# Substitutions in a nanobody designed against ThiS

The target is the sulfur carrier protein ThiS from *Paenibacillus*.

Target sequence: MQQLTINGKFMDIPEEVHTVQHLLEWLQMSNRIVIVEHNEQIVMKTEHVDKRIQHGDKIEIVHFVGGG

Starting nanobody, numbered sequentially along the chain: QVQLVESGGGLVQPGGSLRLSCAASGSIFSLNQHGWYRQAPGKQRELVAHITIEGTPYYADSVKGRFTISRDNAKNTVYLQMNSLKPEDTAVYYCNELDPELLLAPGTTPEEYESWGQGTQVTVSS

All structures and effects on binding described here come from computation, not experiment.

## Candidate 1: Trp59 and Pro105

Tryptophan in place of Tyr59 (CDR2), with proline in place of Ala105 (CDR3), is predicted to weaken binding relative to the starting design, which remains the reference. Tyr59 only grazes target Glu16, whereas the Ala105 backbone hydrogen-bonds to target Lys9. The candidate cannot be placed reliably, and the two effects are not separated.

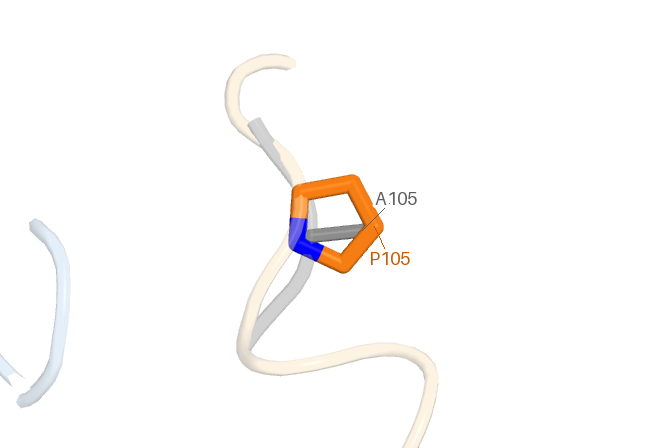
Proline in place of Ala105, old side chain gray and new orange; target residues, blue elsewhere, are too distant to appear. These views use one predicted model apiece and draw its polar contacts as dashes; the description keeps to bonds found in a majority of the models.

## Candidate 2: Gly105

Glycine in place of Ala105 gives a poorer predicted binder with an uncertain binding mode. Removing the methyl group may loosen the backbone that bonds to target Lys9.

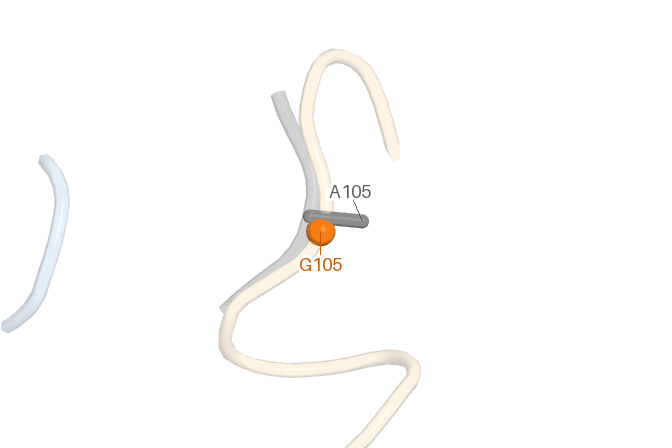
Glycine in place of Ala105, with no target residue near enough to draw.

## Candidate 3: Pro33

Proline in place of Gln33 (CDR1) is predicted to strengthen binding and enters the reference. Glutamine's hydrogen bonds to the backbone of target Trp26 and Leu27 disappear, while packing against target Gln28 persists. Proline may compensate by restraining the loop.

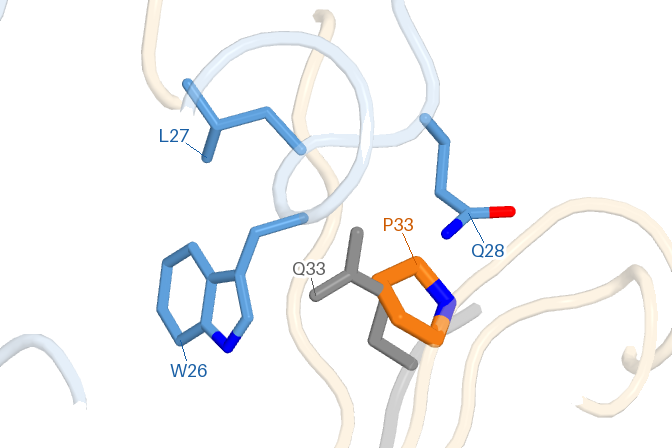
Proline in place of Gln33, beside target Trp26, Leu27 and Gln28.

## Candidate 4: Asp33, Arg54 and Lys58

With aspartate in place of Pro33, arginine in place of Glu54 and lysine in place of Tyr58, predicted affinity falls sharply. No dependable complex emerges. In the reference, Pro33 rests on target Gln28, which Glu54 scarcely reaches, and Tyr58 in CDR2 lies against target Trp26. Charges may suit the two packing positions poorly.

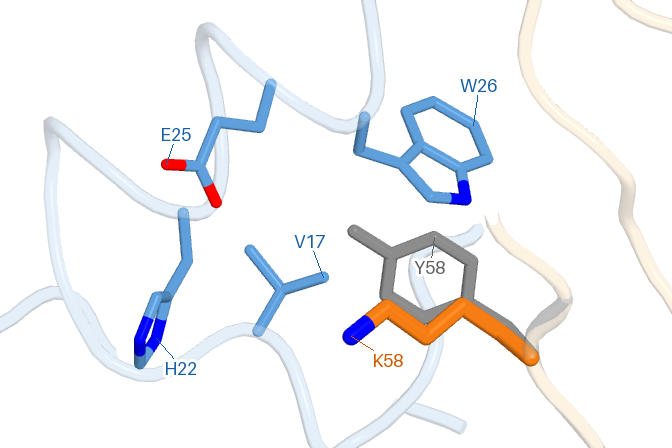
Lysine in place of Tyr58, overlaid on the reference pose, with target Val17, His22, Glu25 and Trp26.

## Candidate 5: Ile52 and Gln53

Isoleucine in place of Thr52 and glutamine in place of Ile53 are expected to enhance affinity greatly, and both CDR2 substitutions are retained. As before, position 52 packs against target Gln28 and position 53 makes a backbone hydrogen bond to it. Binder Leu31 adds another backbone bond to Gln28, and binder Pro100 shifts from target Leu27 to Met29, so the benefit may be partly indirect.

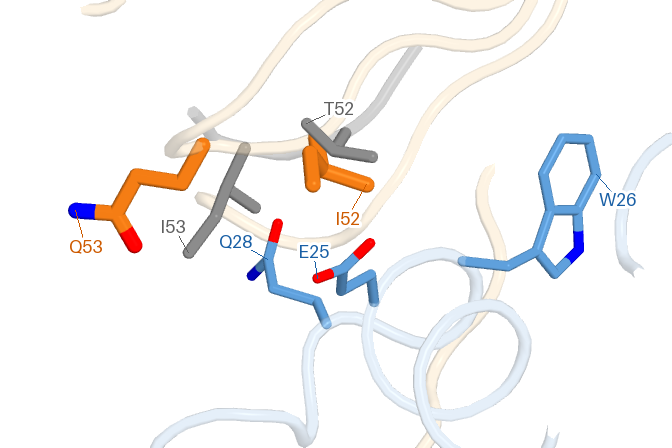
Isoleucine and glutamine in place of Thr52 and Ile53, near target Glu25, Trp26 and Gln28.

## Candidate 6: Pro31 and Arg104

Proline in place of Leu31 (CDR1) and arginine in place of Leu104 (CDR3) make a much poorer predicted binder, with no reliable placement. Leu104 ordinarily makes a backbone hydrogen bond to target Asn7 and sits among target Asn7, Met29, Ile61 and His63. That partly hydrophobic site may resist a charge, while proline could disturb the backbone bond from position 31 to target Gln28.

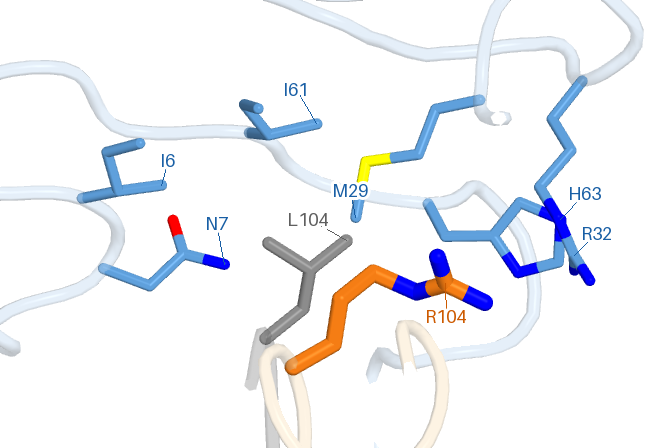
Arginine in place of Leu104, with target Asn7, Met29, Arg32, Ile61 and His63.

## Candidate 7: Tyr31, Phe102 and Ser113

Predicted binding is much weaker with tyrosine in place of Leu31, phenylalanine in place of Leu102 and serine in place of Tyr113. Position 31 loses its bond to target Gln28. In CDR3, positions 102 and 103 lose backbone bonds to target Lys9, and the small serine hardly reaches that lysine, against which tyrosine packs. Binder Leu103 moves toward target Asn7 and Met29, suggesting an unfavorable rearrangement of the loop.

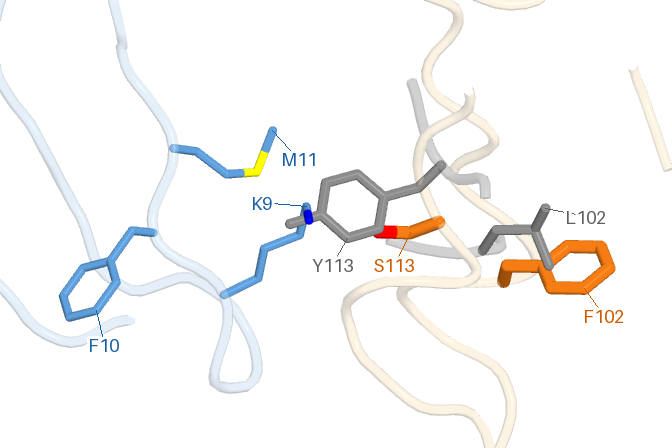
Serine in place of Tyr113 and phenylalanine in place of Leu102, with target Lys9, Phe10 and Met11.

## Candidate 8: Asp31

Aspartate in place of Leu31 leaves predicted affinity essentially unchanged, and the reference keeps leucine. Both residues bond to target Gln28 through the backbone, which may explain the tolerance.

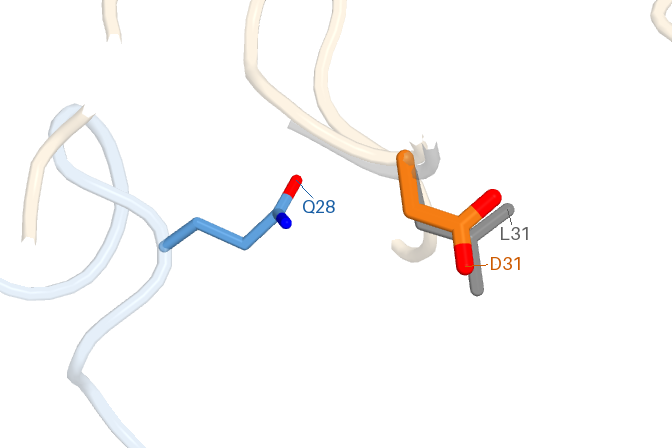
Aspartate in place of Leu31, beside target Gln28.

## Candidate 9: Pro105

Proline in place of Ala105, now alone, is predicted to weaken binding greatly. The backbone bond to target Lys9 survives and binder Leu103 gains target Leu27, but binder Tyr58, Pro100 and Leu104 lose packing against target Pro14, Met29 and Asn7, respectively. Together with the glycine result, this suggests a loop shape that alanine supports better than either conformational extreme.

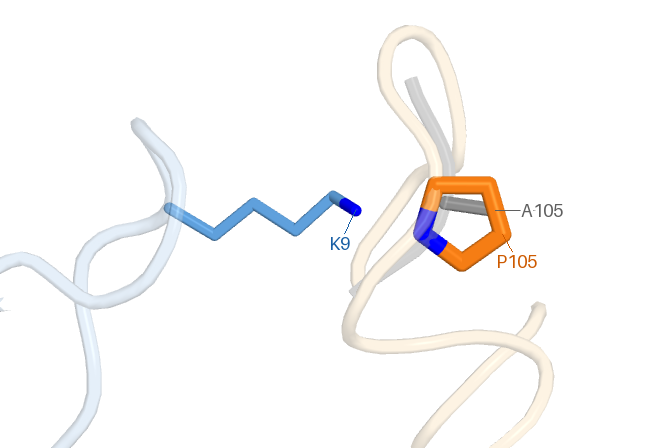
Proline in place of Ala105, beside target Lys9.

## Candidate 10: Asn104

Asparagine in place of Leu104 is expected to reduce affinity substantially. It hydrogen-bonds to target Asn7 and His63 but gives up leucine's packing against target Met29 and Ile61. Polar bonds apparently cannot replace nonpolar contact here.

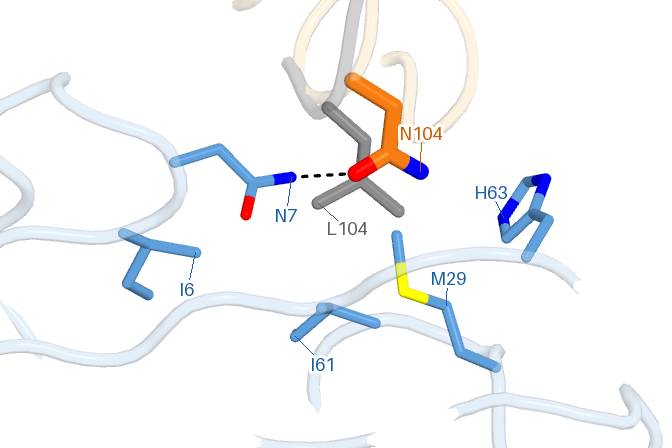
Asparagine in place of Leu104, among target Asn7, Met29, Ile61 and His63.

## Candidate 11: Met33

With methionine in place of Pro33, predicted affinity falls. Methionine reaches target Trp26 as well as Gln28, yet binder His50 loses its hydrogen bond to the Trp26 backbone, and binder Leu47 and Pro100 separate from target Pro14 and Met29. The longer side chain may displace its neighbors.

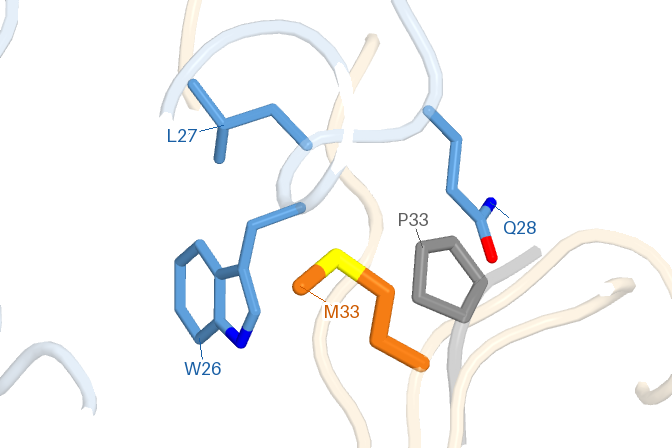
Methionine in place of Pro33, with target Trp26, Leu27 and Gln28.

## Candidate 12: Trp58, Leu101 and Phe113

Tryptophan in place of Tyr58, leucine in place of Glu101 (CDR3) and phenylalanine in place of Tyr113 give a better predicted binder, which becomes the reference. Trp58 still packs against target Pro14 and Trp26 but lacks tyrosine's hydrogen bond to target Glu16. Leu101 trades a salt bridge with target Arg32 and a hydrogen bond to target His63 for packing against target Met29 and His63. Phe113 covers target Met11 in addition to Lys9. Added nonpolar contact plausibly outweighs the polar losses, although no single substitution can be credited.

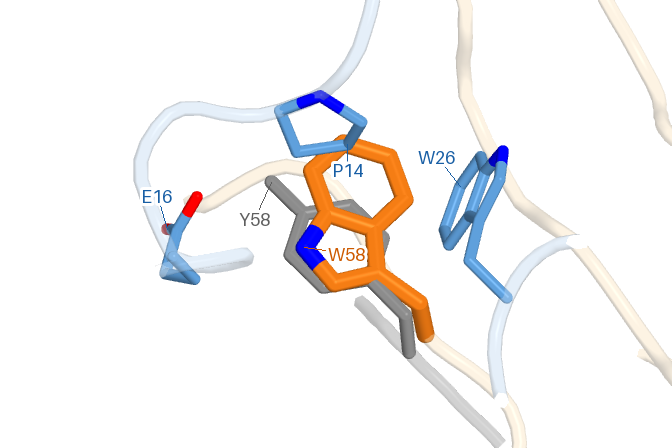
Tryptophan in place of Tyr58, with target Pro14, Glu16 and Trp26.

## Candidate 13: Tyr50 and Met103

Tyrosine in place of His50 (CDR2) and methionine in place of Leu103 make predicted binding far weaker. Met103 keeps leucine's contacts and adds target Ile6 and Leu27. Tyr50 stays against target Trp26 but lacks histidine's bond to its backbone, and binder Pro100 leaves target Met29. These losses may outweigh the extra packing.

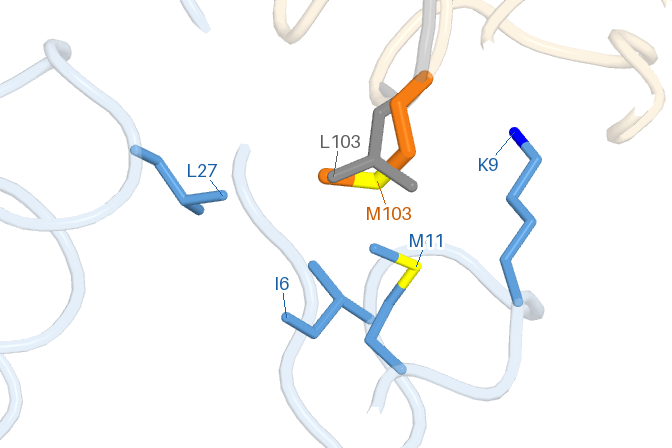
Methionine in place of Leu103, among target Ile6, Lys9, Met11 and Leu27.

## Candidate 14: Met54 and Thr104

Predicted affinity falls steeply with methionine in place of Glu54 (CDR2) and threonine in place of Leu104. Position 54 loses only a marginal contact with target Asn31, and threonine keeps leucine's partners. Binder Leu101 leaves target Met29 as binder Leu103 gains target Leu27. The contacts explain little, though threonine may be too small and polar for its site.

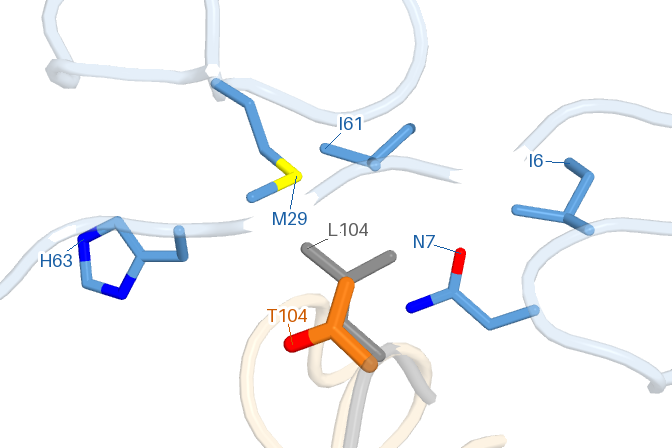
Threonine in place of Leu104, with target Asn7, Met29, Ile61 and His63.

## Candidate 15: Leu52

Leucine in place of Ile52 is expected to reduce affinity. Both isomers lie against target Gln28, so the contacts offer no explanation; isoleucine's branching near the backbone may fit better.

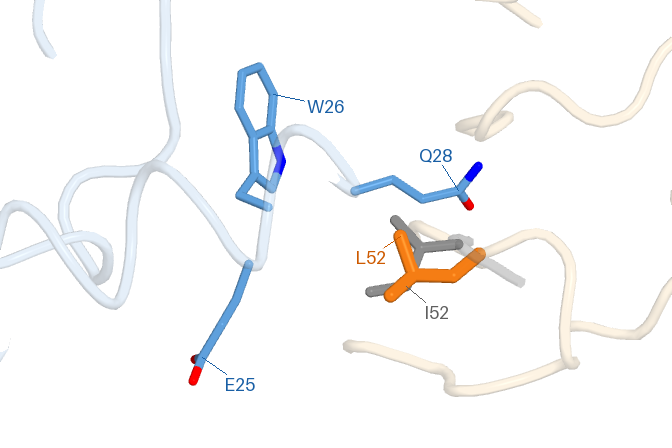
Leucine in place of Ile52, near target Glu25, Trp26 and Gln28.

## Candidate 16: Thr31 and Lys104

Threonine in place of Leu31 and lysine in place of Leu104 yield a far poorer predicted binder whose position on the target is unresolved. Position 31 bonds to target Gln28 through its backbone and tolerates aspartate, so a charge beside target Met29 and Ile61 is the likelier, though unproven, cause.

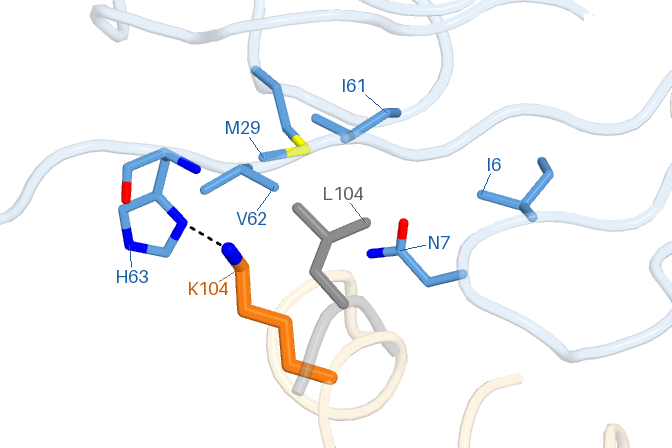
Lysine in place of Leu104, with target Asn7, Met29, Ile61 and His63.

## Candidate 17: Trp100 and Glu107

Tryptophan in place of Pro100 and glutamate in place of Gly107, both in CDR3, leave predicted binding about the same and are not adopted. Trp100 keeps target Met29 and exchanges target Leu27 for Arg32 and His63, while binder Leu101 loses Met29 and His63. Position 107 still only skims target Lys9. Gains and losses, here and elsewhere, appear to cancel.

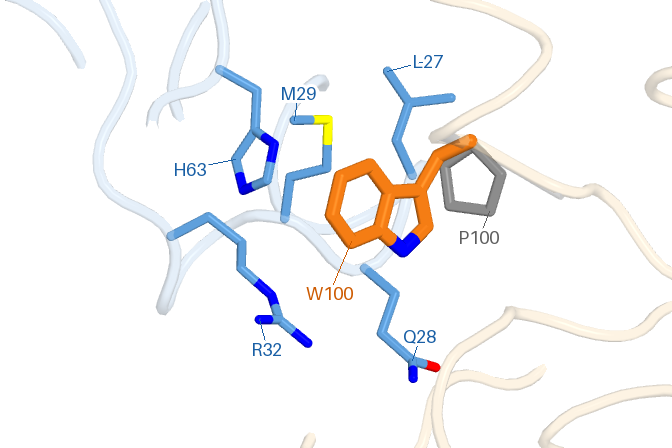
Tryptophan in place of Pro100, with target Leu27, Met29, Arg32 and His63.

## Candidate 18: Ile104

With isoleucine in place of Leu104, predicted affinity rises, and the substitution is kept. Isoleucine preserves the backbone bond to target Asn7 and packing against Asn7 and Ile61, and meets target His63 instead of Met29. Binder Ser30 gains a backbone bond to target Gln28, and binder Pro33 and Leu103 reach target Leu27. A differently shaped hydrophobic residue may thus seat both loops better.

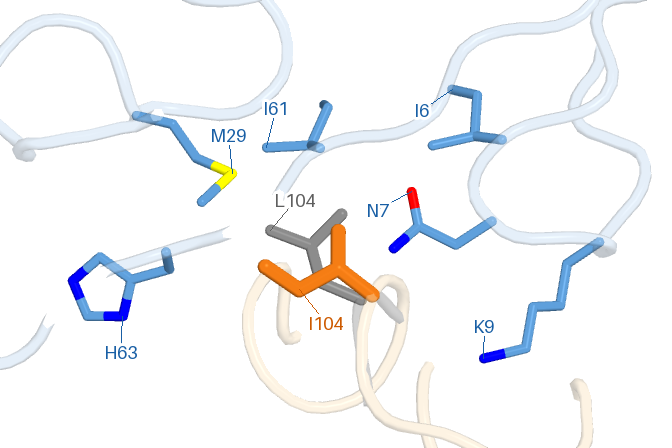
Isoleucine in place of Leu104, among target Asn7, Met29, Ile61 and His63.

## Final design and what the predictions favor

Candidate 18 is the best design, with far stronger predicted binding than the start and a confidently modelled interface. It carries Pro33, Ile52, Gln53, Trp58, Leu101, Ile104 and Phe113.

Final sequence: QVQLVESGGGLVQPGGSLRLSCAASGSIFSLNPHGWYRQAPGKQRELVAHIIQEGTPWYADSVKGRFTISRDNAKNTVYLQMNSLKPEDTAVYYCNELDPLLLIAPGTTPEEFESWGQGTQVTVSS

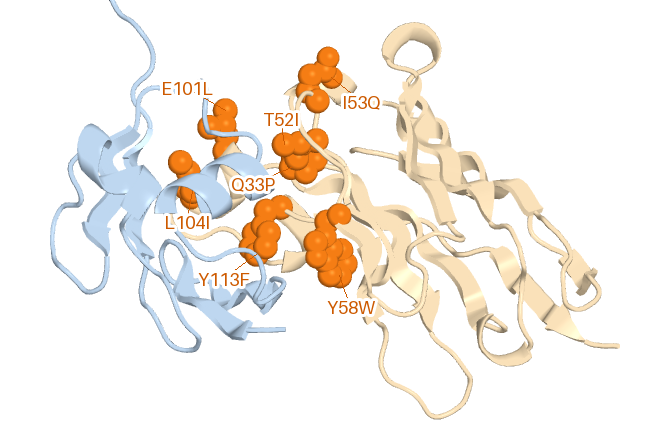
The final complex, target pale blue and binder pale orange, with side chains that differ from the start as orange spheres.

The predictions favor backbone hydrogen bonds surrounded by closely fitted nonpolar packing. Binder positions 30, 31 and 53 bond to target Gln28, flanked by proline at 33 and isoleucine at 52. Target Trp26 is best met by a hydrogen-bonding histidine at 50 and an aromatic residue at 58. In CDR3, the backbone of positions 103 to 105 holds target Asn7 and Lys9, with leucine at 103, a branched hydrophobic residue (preferably isoleucine) at 104 and alanine at 105. Leucine at 101 and phenylalanine at 113 extend the packing, although these preferences, like those at 50, 58 and 103, rest on combined substitutions.

The predictions disfavor polar or charged residues at binder position 104, glycine or proline at 105, methionine at 33 and leucine at 52. Extra contacts made at the expense of neighboring ones are not, by themselves, expected to enhance affinity.